# Mutating a nanobody against an ABM domain-containing protein

The target was an ABM domain-containing protein from Gammaproteobacteria, possibly a single domain of the full protein.

Target sequence: MNPQIVIALYKPHEGKDADLRALIDQHIPTLRKLELITDRPALLARSRNGTYVEIFEWRESGRAHEHPEVARIWEAMEQVADLPSLDSLEEASRAFPHFQPVR

Starting nanobody: EVQLVESGGGLVQAGDSLRLSCTASGRTSNILGTAWFRQAPGKEREFVSVISYFEGSTDYADSVRGRFSISADSAKNTVYLQMNSLKPEDTAVYYCAVRNGFITPGYLRPELYDHWGQGTQVTVSS

This is the structural model for those sequences.
């Protein structure tokens, strides 16, 4: 499988922004430790409605779902966030959308 | 709520091909993968194939690997199961299923999935 760039969206449930942020902070380092993503730096941004936008590149052998460490993070994210599609963002209807950088 | 509708089943002869479709409608947010299961009379539902949209990866039961192919058309909210070199043992009702969230370990188990279609019959005569 060829490497692919993915745009992952995490919209925190009401009152869960801090909990979600802690999980996001673990996510890319865990994927990198497990060699599931390429060396390309990941980006983390935020939409105006508070949705986090995480952009990164899967390594060609991406079977992340098989790793318990990854599954724990993903299962925790589901408890504190929705996983919306890109077209749910107001930014998605604009040419040259801008997002707030997070780190 | 999401609703799933399977189509494309039918009666074919051994060696033939069929393509099943699973079209999702309603609320499709949080759906990051789709699976196919099948159930022959008197048997439990068994895993056939899964696609994870988040990873862009696929997996197959050993009994269908190399003969079946899963793919997605996100513009149509549709997942396909291309079934080649069909055998009488492939005769079953085929179901598509989704869950709210990521595809995680346990994806072989029907209990992972929150929403199911009503199924489409595939019958392969010898």
């Amino acid at each position: 499988m060829n490497p692919q760039i993915v745009i992952a969206l995490y919209k925190p449930h009401e009152g869960k922004d801090a909990d979600l942020r802690a999980l996001i902070d673990q996510h890319i380092p865990t994927l990198r430790k497990l060699e599931l993503i390429t060396d390309r730096p990941a980006l983390l941004a935020r939409s105006r409605n508070g949705t986090y936008v995480e952009i990164f590149e899967w390594r060609e052998s991406g079977r992340a779902h098989e790793h318990p460490e990854v599954a724990r993070i993903w299962e925790a994210m589901e408890q504190v966030a929705d996983l919306p599609s890109l077209d749910s963002l107001e930014e998605a209807s604009r040419a040259f959308p801008h997002f707030q950088p997070v780190r | 709520e999401v609703q799933l509708v399977e189509s494309g089943g039918g009666l074919v002869q051994a060696g033939d091909s069929l393509r099943l479709s699973c079209t999702a409608s309603g609320r499709t947010s949080n759906i990051l993968g789709t699976a196919w299961f099948r159930q022959a009379p008197g048997k439990e539902r068994e895993f056939v194939s899964v696609i994870s949209y988040f990873e862009g990866s696929t997996d197959y039961a050993d009994s269908v690997r190399g003969r079946f192919s899963i793919s997605a058309d996100s513009a149509k909210n549709t997942v396909y199961l291309q079934m080649n070199s069909l055998k009488p043992e492939d005769t079953a009702v085929y179901y598509c299923a989704v869950r709210n969230g990521f595809i995680t370990p346990g994806y072989l188990r029907p209990e992972l999935y929150d929403h199911w279609g009503q199924g489409t019959q595939v019958t392969v005569s010898s």

Numbering is sequential along each chain and follows no antibody scheme. All structures and binding effects here were computed rather than measured.

## The site

The nanobody began with all three CDR loops on the target. In CDR2, F54 lay against target strand residues V6, A8, F56 and W58 and helix residues H27 and W74. Nanobody E55 hydrogen-bonded to target A64 and H65, and nanobody D59 formed a salt bridge with target R63.

In CDR3, F102 rested against target W74, M77, E78 and L83, while nanobody R99 paired with target E78. CDR1 residues N30 and L32 met the target loop around L83. This nanobody served as the first running best.

## Design 1: T58E+G106R

T58 in CDR2 only grazed target R63, and G106 in CDR3 had no lasting contact. T58E+G106R was predicted to bind better and became the running best.

E58 remained peripheral, but R106 settled against target E75, which also gained a hydrogen bond from nanobody T104. Nanobody N30 moved its hydrogen bonds from target L83 to S85. A positive side chain beside a glutamate plausibly helped, although neither mutation was tested alone.

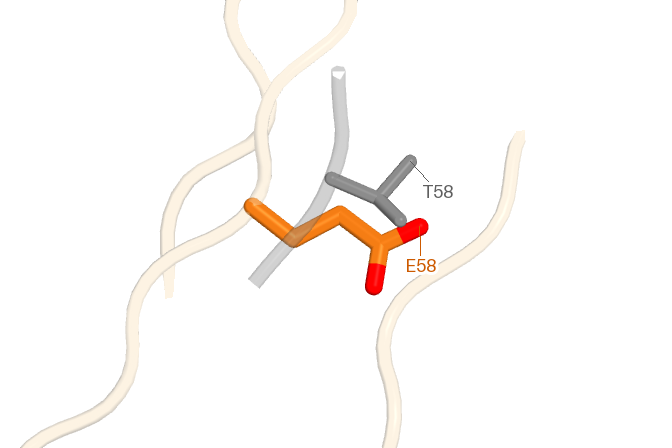
T58E with the old side chain in gray and the new in orange; target residues, blue in other close-ups, are too distant to appear. Dashes in these pictures mark polar contacts in a single prediction; the text goes by what most predictions agree on, which may be fewer bonds.

## Design 2: F54K+G56Y

In CDR2, F54 contacted target V6, A8, F56, W58 and W74, whereas nanobody G56 had no regular partner. F54K+G56Y was expected to reduce affinity sharply and was discarded.

K54 kept the backbone hydrogen bond to target W58 but none of the packing, and Y56 merely brushed target M1, Q4 and G62. A charged lysine is probably a poor occupant for such a hydrophobic pocket.

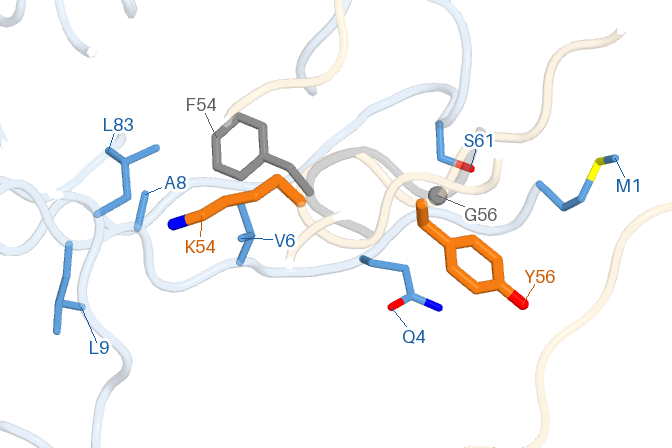
F54K+G56Y with target M1, Q4, V6, A8, L9, S61 and L83.

## Design 3: F102T+T104V

This pair changed CDR3, where F102 lay against target W74, M77 and L83, and T104 touched target A71 and hydrogen-bonded to E75. It was predicted to be highly damaging, so the running best stood.

The variant could not be placed reliably on the target. Threonine offers far less nonpolar surface than phenylalanine, and valine lacks a hydroxyl, so either mutation may have contributed.

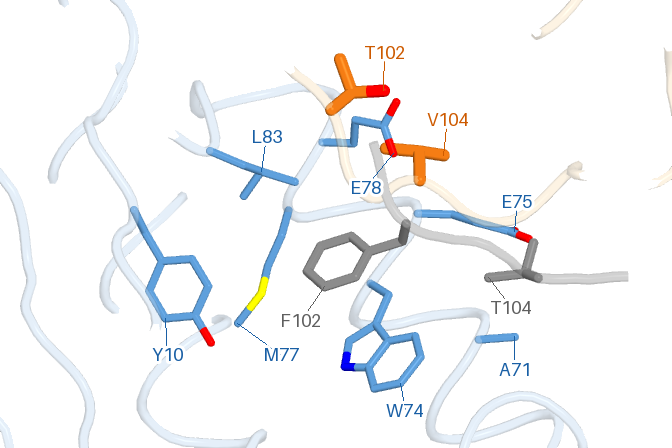
F102T+T104V laid onto the earlier design's pose, with target A71, W74, E75, M77 and L83.

## Design 4: E55Y+S57I

Nanobody E55 hydrogen-bonded to the target backbone at R63, A64 and H65 and to the H65 side chain. Its CDR2 neighbor S57 leaned on target G62. With E55Y+S57I, the nanobody was predicted to bind far worse, and both mutations were dropped.

No dependable binding geometry emerged. A carboxylate can accept several hydrogen bonds at once, an arrangement that tyrosine probably could not reproduce.

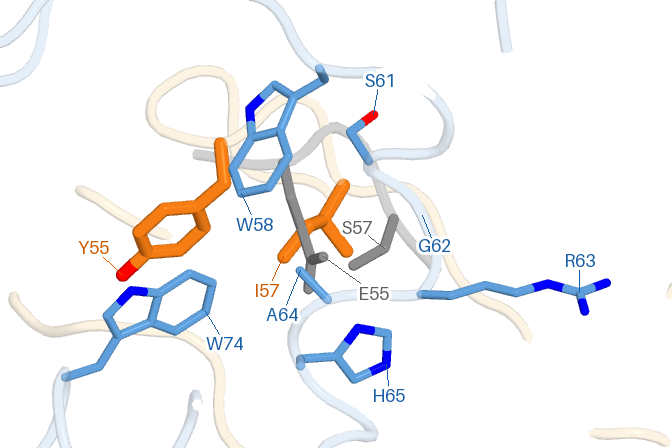
E55Y+S57I with target W58, G62, R63, A64, H65 and W74.

## Design 5: F54W+T104L

F54W enlarged the ring that sat against target V6, A8, F56, W58 and W74, while T104L replaced a hydrogen-bond partner of target E75. The pair was predicted to destabilize the complex severely and was not kept.

W54 touched target A8, Y10 and W74 but no longer packed against V6, F56 or W58. L104 met target W74 and E75 without the hydrogen bond. The larger ring may have fitted the pocket poorly, though the leucine could share the blame.

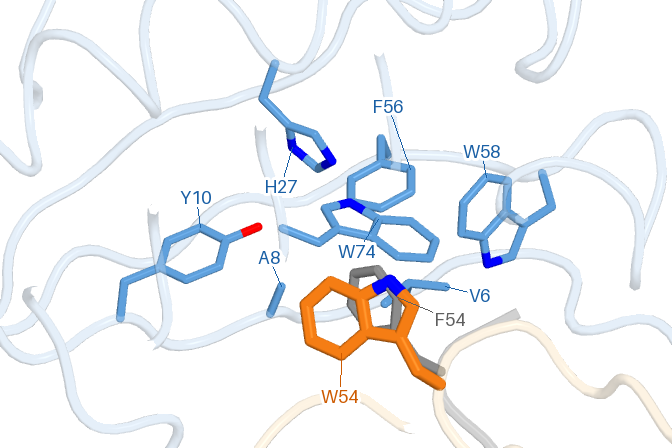
F54W with target V6, A8, Y10, H27, F56, W58 and W74.

## Design 6: L32G

L32G removed a CDR1 side chain that rested on target L83. It was expected to enhance affinity and joined T58E+G106R in the running best.

G32 made no persistent contact, and nanobody N30 lost its hydrogen bonds to target S85. In CDR2, however, F54 gained contact with target H27, S57 hydrogen-bonded to target H65, and D59 formed a salt bridge with target R63. Removing the leucine may have let the neighboring loop seat more comfortably.

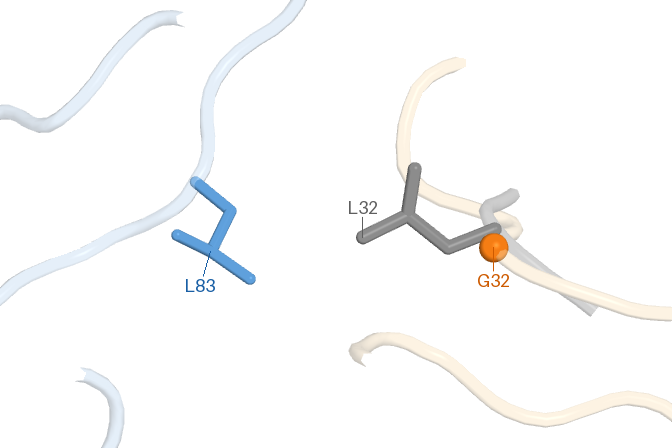
L32G with target L83.

## Design 7: E55Y+D59L

Nanobody E55 hydrogen-bonded to target A64 and H65, and nanobody D59 paired with target R63 while lying near the like-charged E66. Replacing both acids was predicted to impair binding greatly, leaving the running best unchanged.

Y55 lay against target W58, H65 and W74, and L59 against target H65, but the polar bonds of both positions were gone. Packing apparently could not substitute for them on this polar stretch.

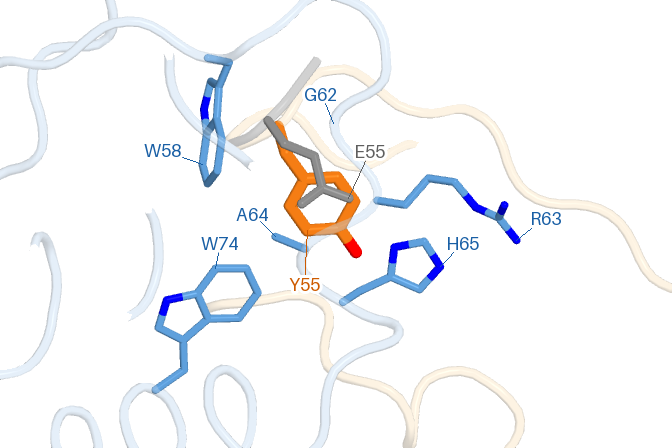
E55Y with target W58, G62, R63, A64, H65 and W74.

## Design 8: E111S+Y113F

Neither E111 nor Y113, both late in CDR3, had a consistent contact with the target. E111S+Y113F was predicted to be advantageous and was carried into the running best.

The new residues also stayed off the target. Elsewhere, nanobody N30 regained its hydrogen bonds to target S85 and T104 reached target W74, while nanobody S57 and P105 lost contacts. These shifts do not clearly explain the gain, though an effect on loop shape is possible.

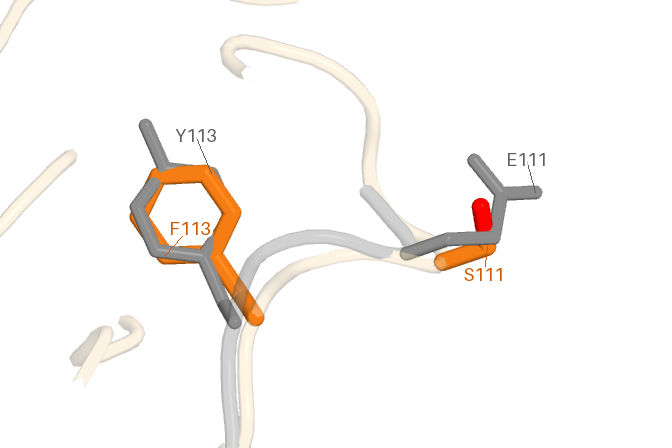
E111S+Y113F with the old binder laid onto the new pose and no target residue near enough to draw.

## Design 9: N30L+R99K

N30 in CDR1 hydrogen-bonded to the backbone and side chain of target S85, and R99 in CDR3 formed a salt bridge with target E78. N30L+R99K was predicted to bind worse and was set aside.

K99 preserved the salt bridge, while L30 traded hydrogen bonds for packing against target P84 and S85. Nanobody T104 also lost hold of target E75, and D59 its bond to target H65. The loss of polar contacts may account for the decline.

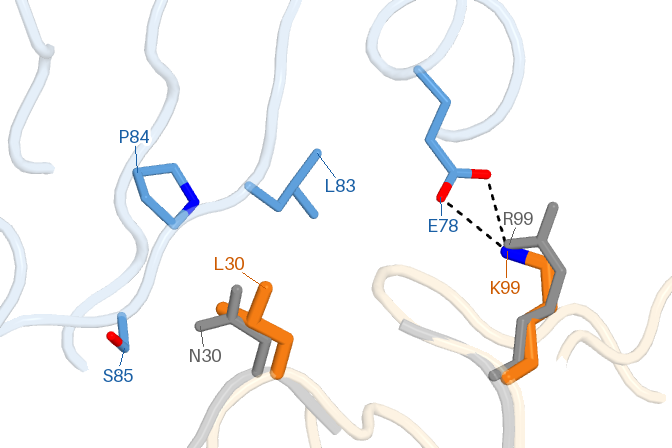
N30L+R99K with target E78, L83, P84 and S85.

## Design 10: D59E+F102L

Nanobody D59 hydrogen-bonded to target H65, and F102 sat among target W74, M77 and L83. D59E+F102L was expected to reduce affinity substantially, and the running best was retained.

E59 kept its hydrogen bond and added a salt bridge with target R63, though it remained near target E66. L102 touched target W74, E78 and L83 but missed M77. Since position 59 gained contacts, the lost aromatic ring seems the likelier cause.

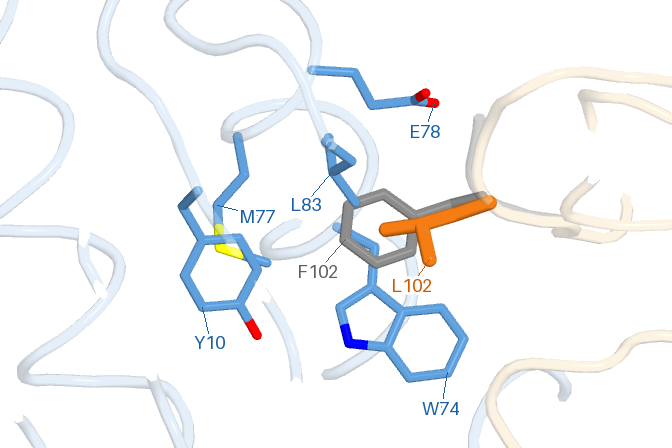
F102L with target Y10, W74, M77, E78 and L83.

## Design 11: F102D+I103P

Besides its ring contacts, nanobody F102 made a backbone hydrogen bond to target E78, while the adjacent I103 only skimmed target H65 and W74. F102D+I103P was predicted to destabilize the complex greatly and was rejected.

The modeled placement was too uncertain to interpret. Aspartate would bring a charge into a nonpolar patch, and proline might distort the CDR3 backbone.

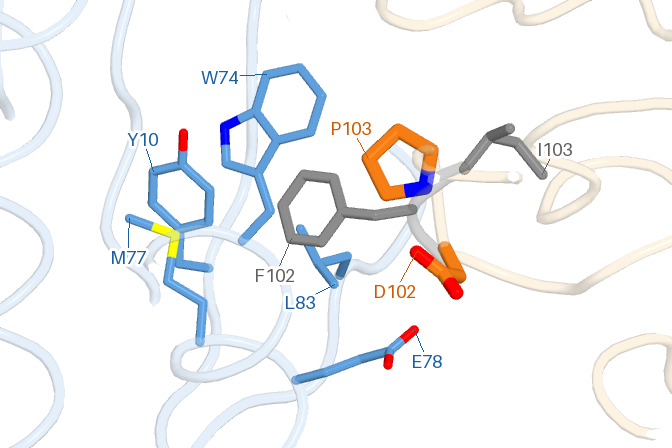
F102D+I103P with target Y10, W74, M77, E78 and L83.

## Design 12: N30S+E55A

This pair shortened two hydrogen-bonding side chains, N30 at target S85 and E55 at target A64 and H65. It was predicted to impair binding and was not adopted.

S30 had no stable contact, and A55 only grazed target W58, G62, A64 and W74. A hydrogen bond gained between nanobody S57 and target H65 seemingly did not make up the difference.

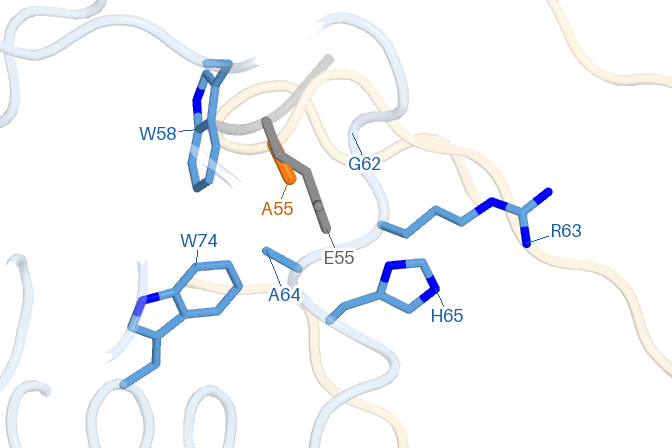
E55A with target W58, G62, R63, A64, H65 and W74.

## Design 13: R99P+F102L

Both CDR3 residues engaged target E78, R99 by a salt bridge and F102 through its backbone, with its ring on target W74, M77 and L83. R99P+F102L was predicted to bind far worse than the running best and went no further.

No trustworthy model of the complex resulted. Proline removes the charge and constrains the loop, which probably compounded the loss of the ring.

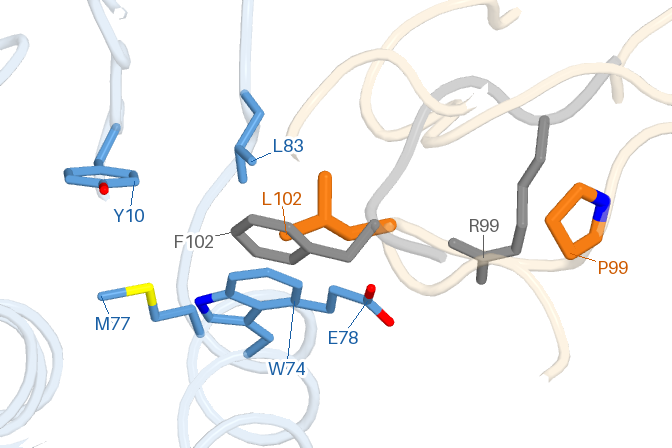
R99P+F102L with target Y10, W74, M77, E78 and L83.

## Design 14: E55A

Here E55A was made alone, removing the carboxylate that bonded to target A64 and H65. The mutation was predicted to be damaging, so glutamate stayed.

A55 again made only glancing contacts. Nanobody S57 gained a hydrogen bond to target H65, but nanobody D59 and P105 lost their contacts with it. This isolated a contribution from E55, most likely its hydrogen bonds, and suggests that E55A could explain much of design 12.

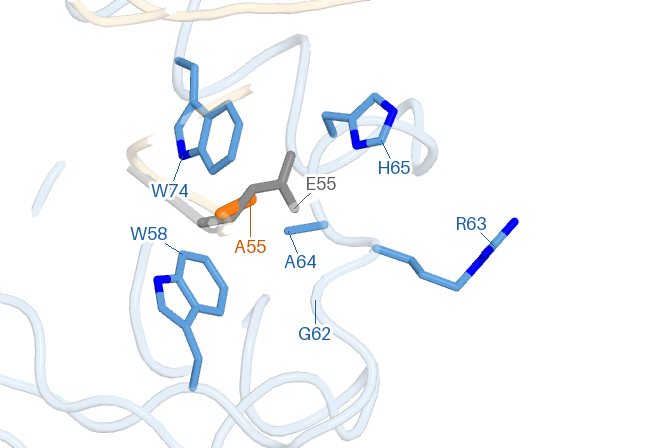
E55A beside target W58, G62, R63, A64, H65 and W74.

## Design 15: N100V+I103L

In CDR3, N100 had no sustained target contact, and I103 lightly touched target H65 and W74. N100V+I103L was expected to reduce affinity markedly and was abandoned.

V100 just reached target E78, and L103 behaved much like isoleucine. Nanobody N30, D59 and Y107 lost contacts with target S85, H65 and E75, respectively. Contacts at the mutated positions do not explain so large an effect, but these residues may support the loop's conformation.

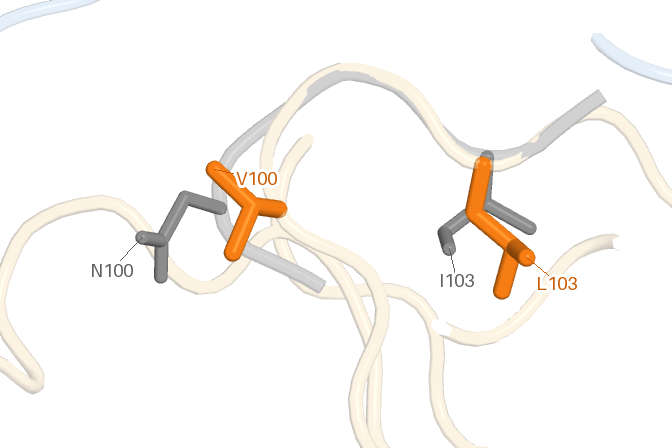
N100V+I103L, with no target residue close enough to draw.

## Design 16: F102Y

F102Y added a hydroxyl to the ring lying against target W74, M77 and L83. It was predicted to impair binding severely, and the running best kept phenylalanine.

Y102 retained only target W74 and lost the backbone hydrogen bond to target E78. Nanobody F54, E55 and D59 lost contacts too. The pocket appears to favor both the shape and the nonpolar character of phenylalanine, consistent with the designs carrying threonine, leucine or aspartate here.

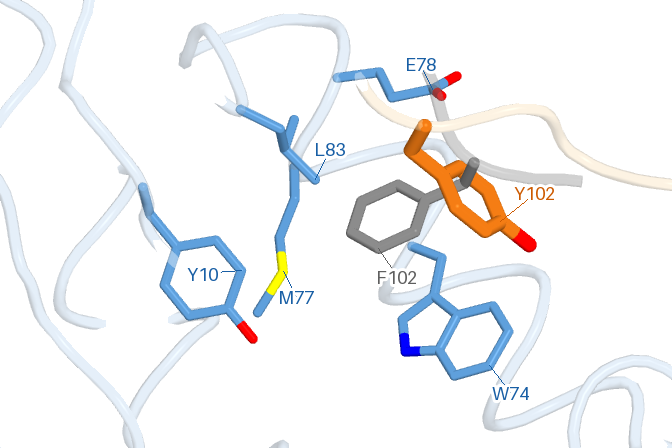
F102Y with target Y10, W74, M77, E78 and L83.

## Design 17: S29G+N30Y

In CDR1, S29 brushed target S85 and D87, and N30 hydrogen-bonded to target S85. S29G+N30Y was predicted to destabilize the complex and was left out.

G29 had no lasting contact, while Y30 lay on target L83 and P84 without the hydrogen bonds. As with leucine at this position, packing may have been a poor exchange, though glycine could also have loosened the loop.

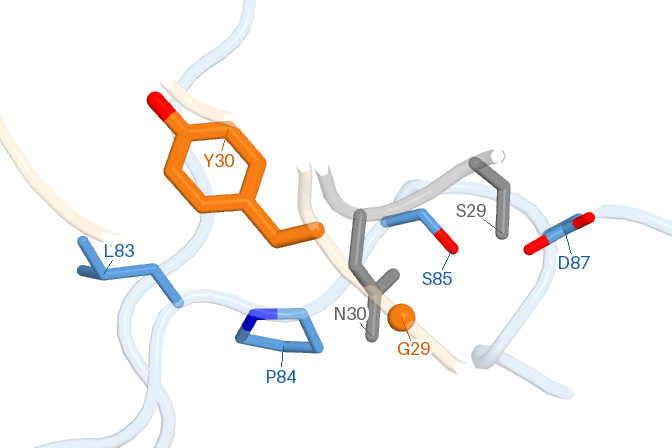
S29G+N30Y with target L83, P84, S85 and D87.

## L32G+T58E+G106R+E111S+Y113F

Design 8 was the best overall. With these five mutations, it was predicted to bind far better than the starting nanobody, and its interface was modeled with confidence.

Final nanobody: EVQLVESGGGLVQAGDSLRLSCTASGRTSNIGGTAWFRQAPGKEREFVSVISYFEGSEDYADSVRGRFSISADSAKNTVYLQMNSLKPEDTAVYYCAVRNGFITPRYLRPSLFDHWGQGTQVTVSS

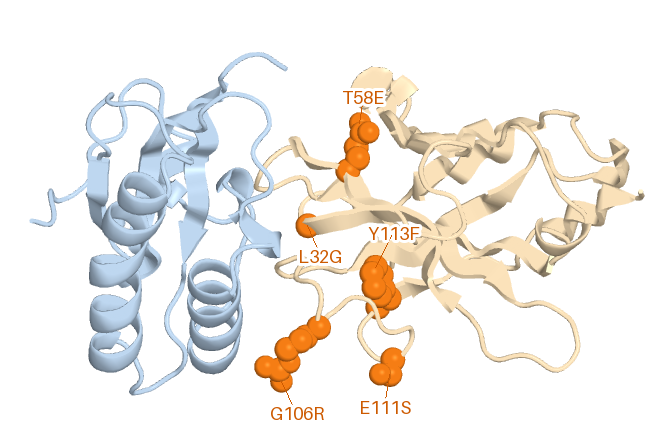
The final complex, with the target pale blue, the nanobody pale orange and side chains that differ from the start as orange spheres.

## What this target wants from a binder

The predictions favor two phenylalanine anchors: nanobody F54 against target V6, A8, H27, F56, W58 and W74, and nanobody F102 against target W74, M77 and L83. Every design replacing either was predicted to bind far worse, although only F102 was changed alone.

Around these anchors, they favor polar partners, most clearly a glutamate at nanobody position 55 for target A64 and H65. With less direct evidence, they also favor N30 for target S85, D59 for target H65, a positive residue at 99 for target E78, and T104 and R106 for target E75. Away from direct contact, glycine at nanobody position 32 and the S111 and F113 pair were preferred.

The predictions argue against adding charge or polarity to the anchors, changing their size, trading hydrogen bonds for hydrophobic bulk, or assuming that CDR3 residues with little contact, such as the N100 and I103 pair, are free to change.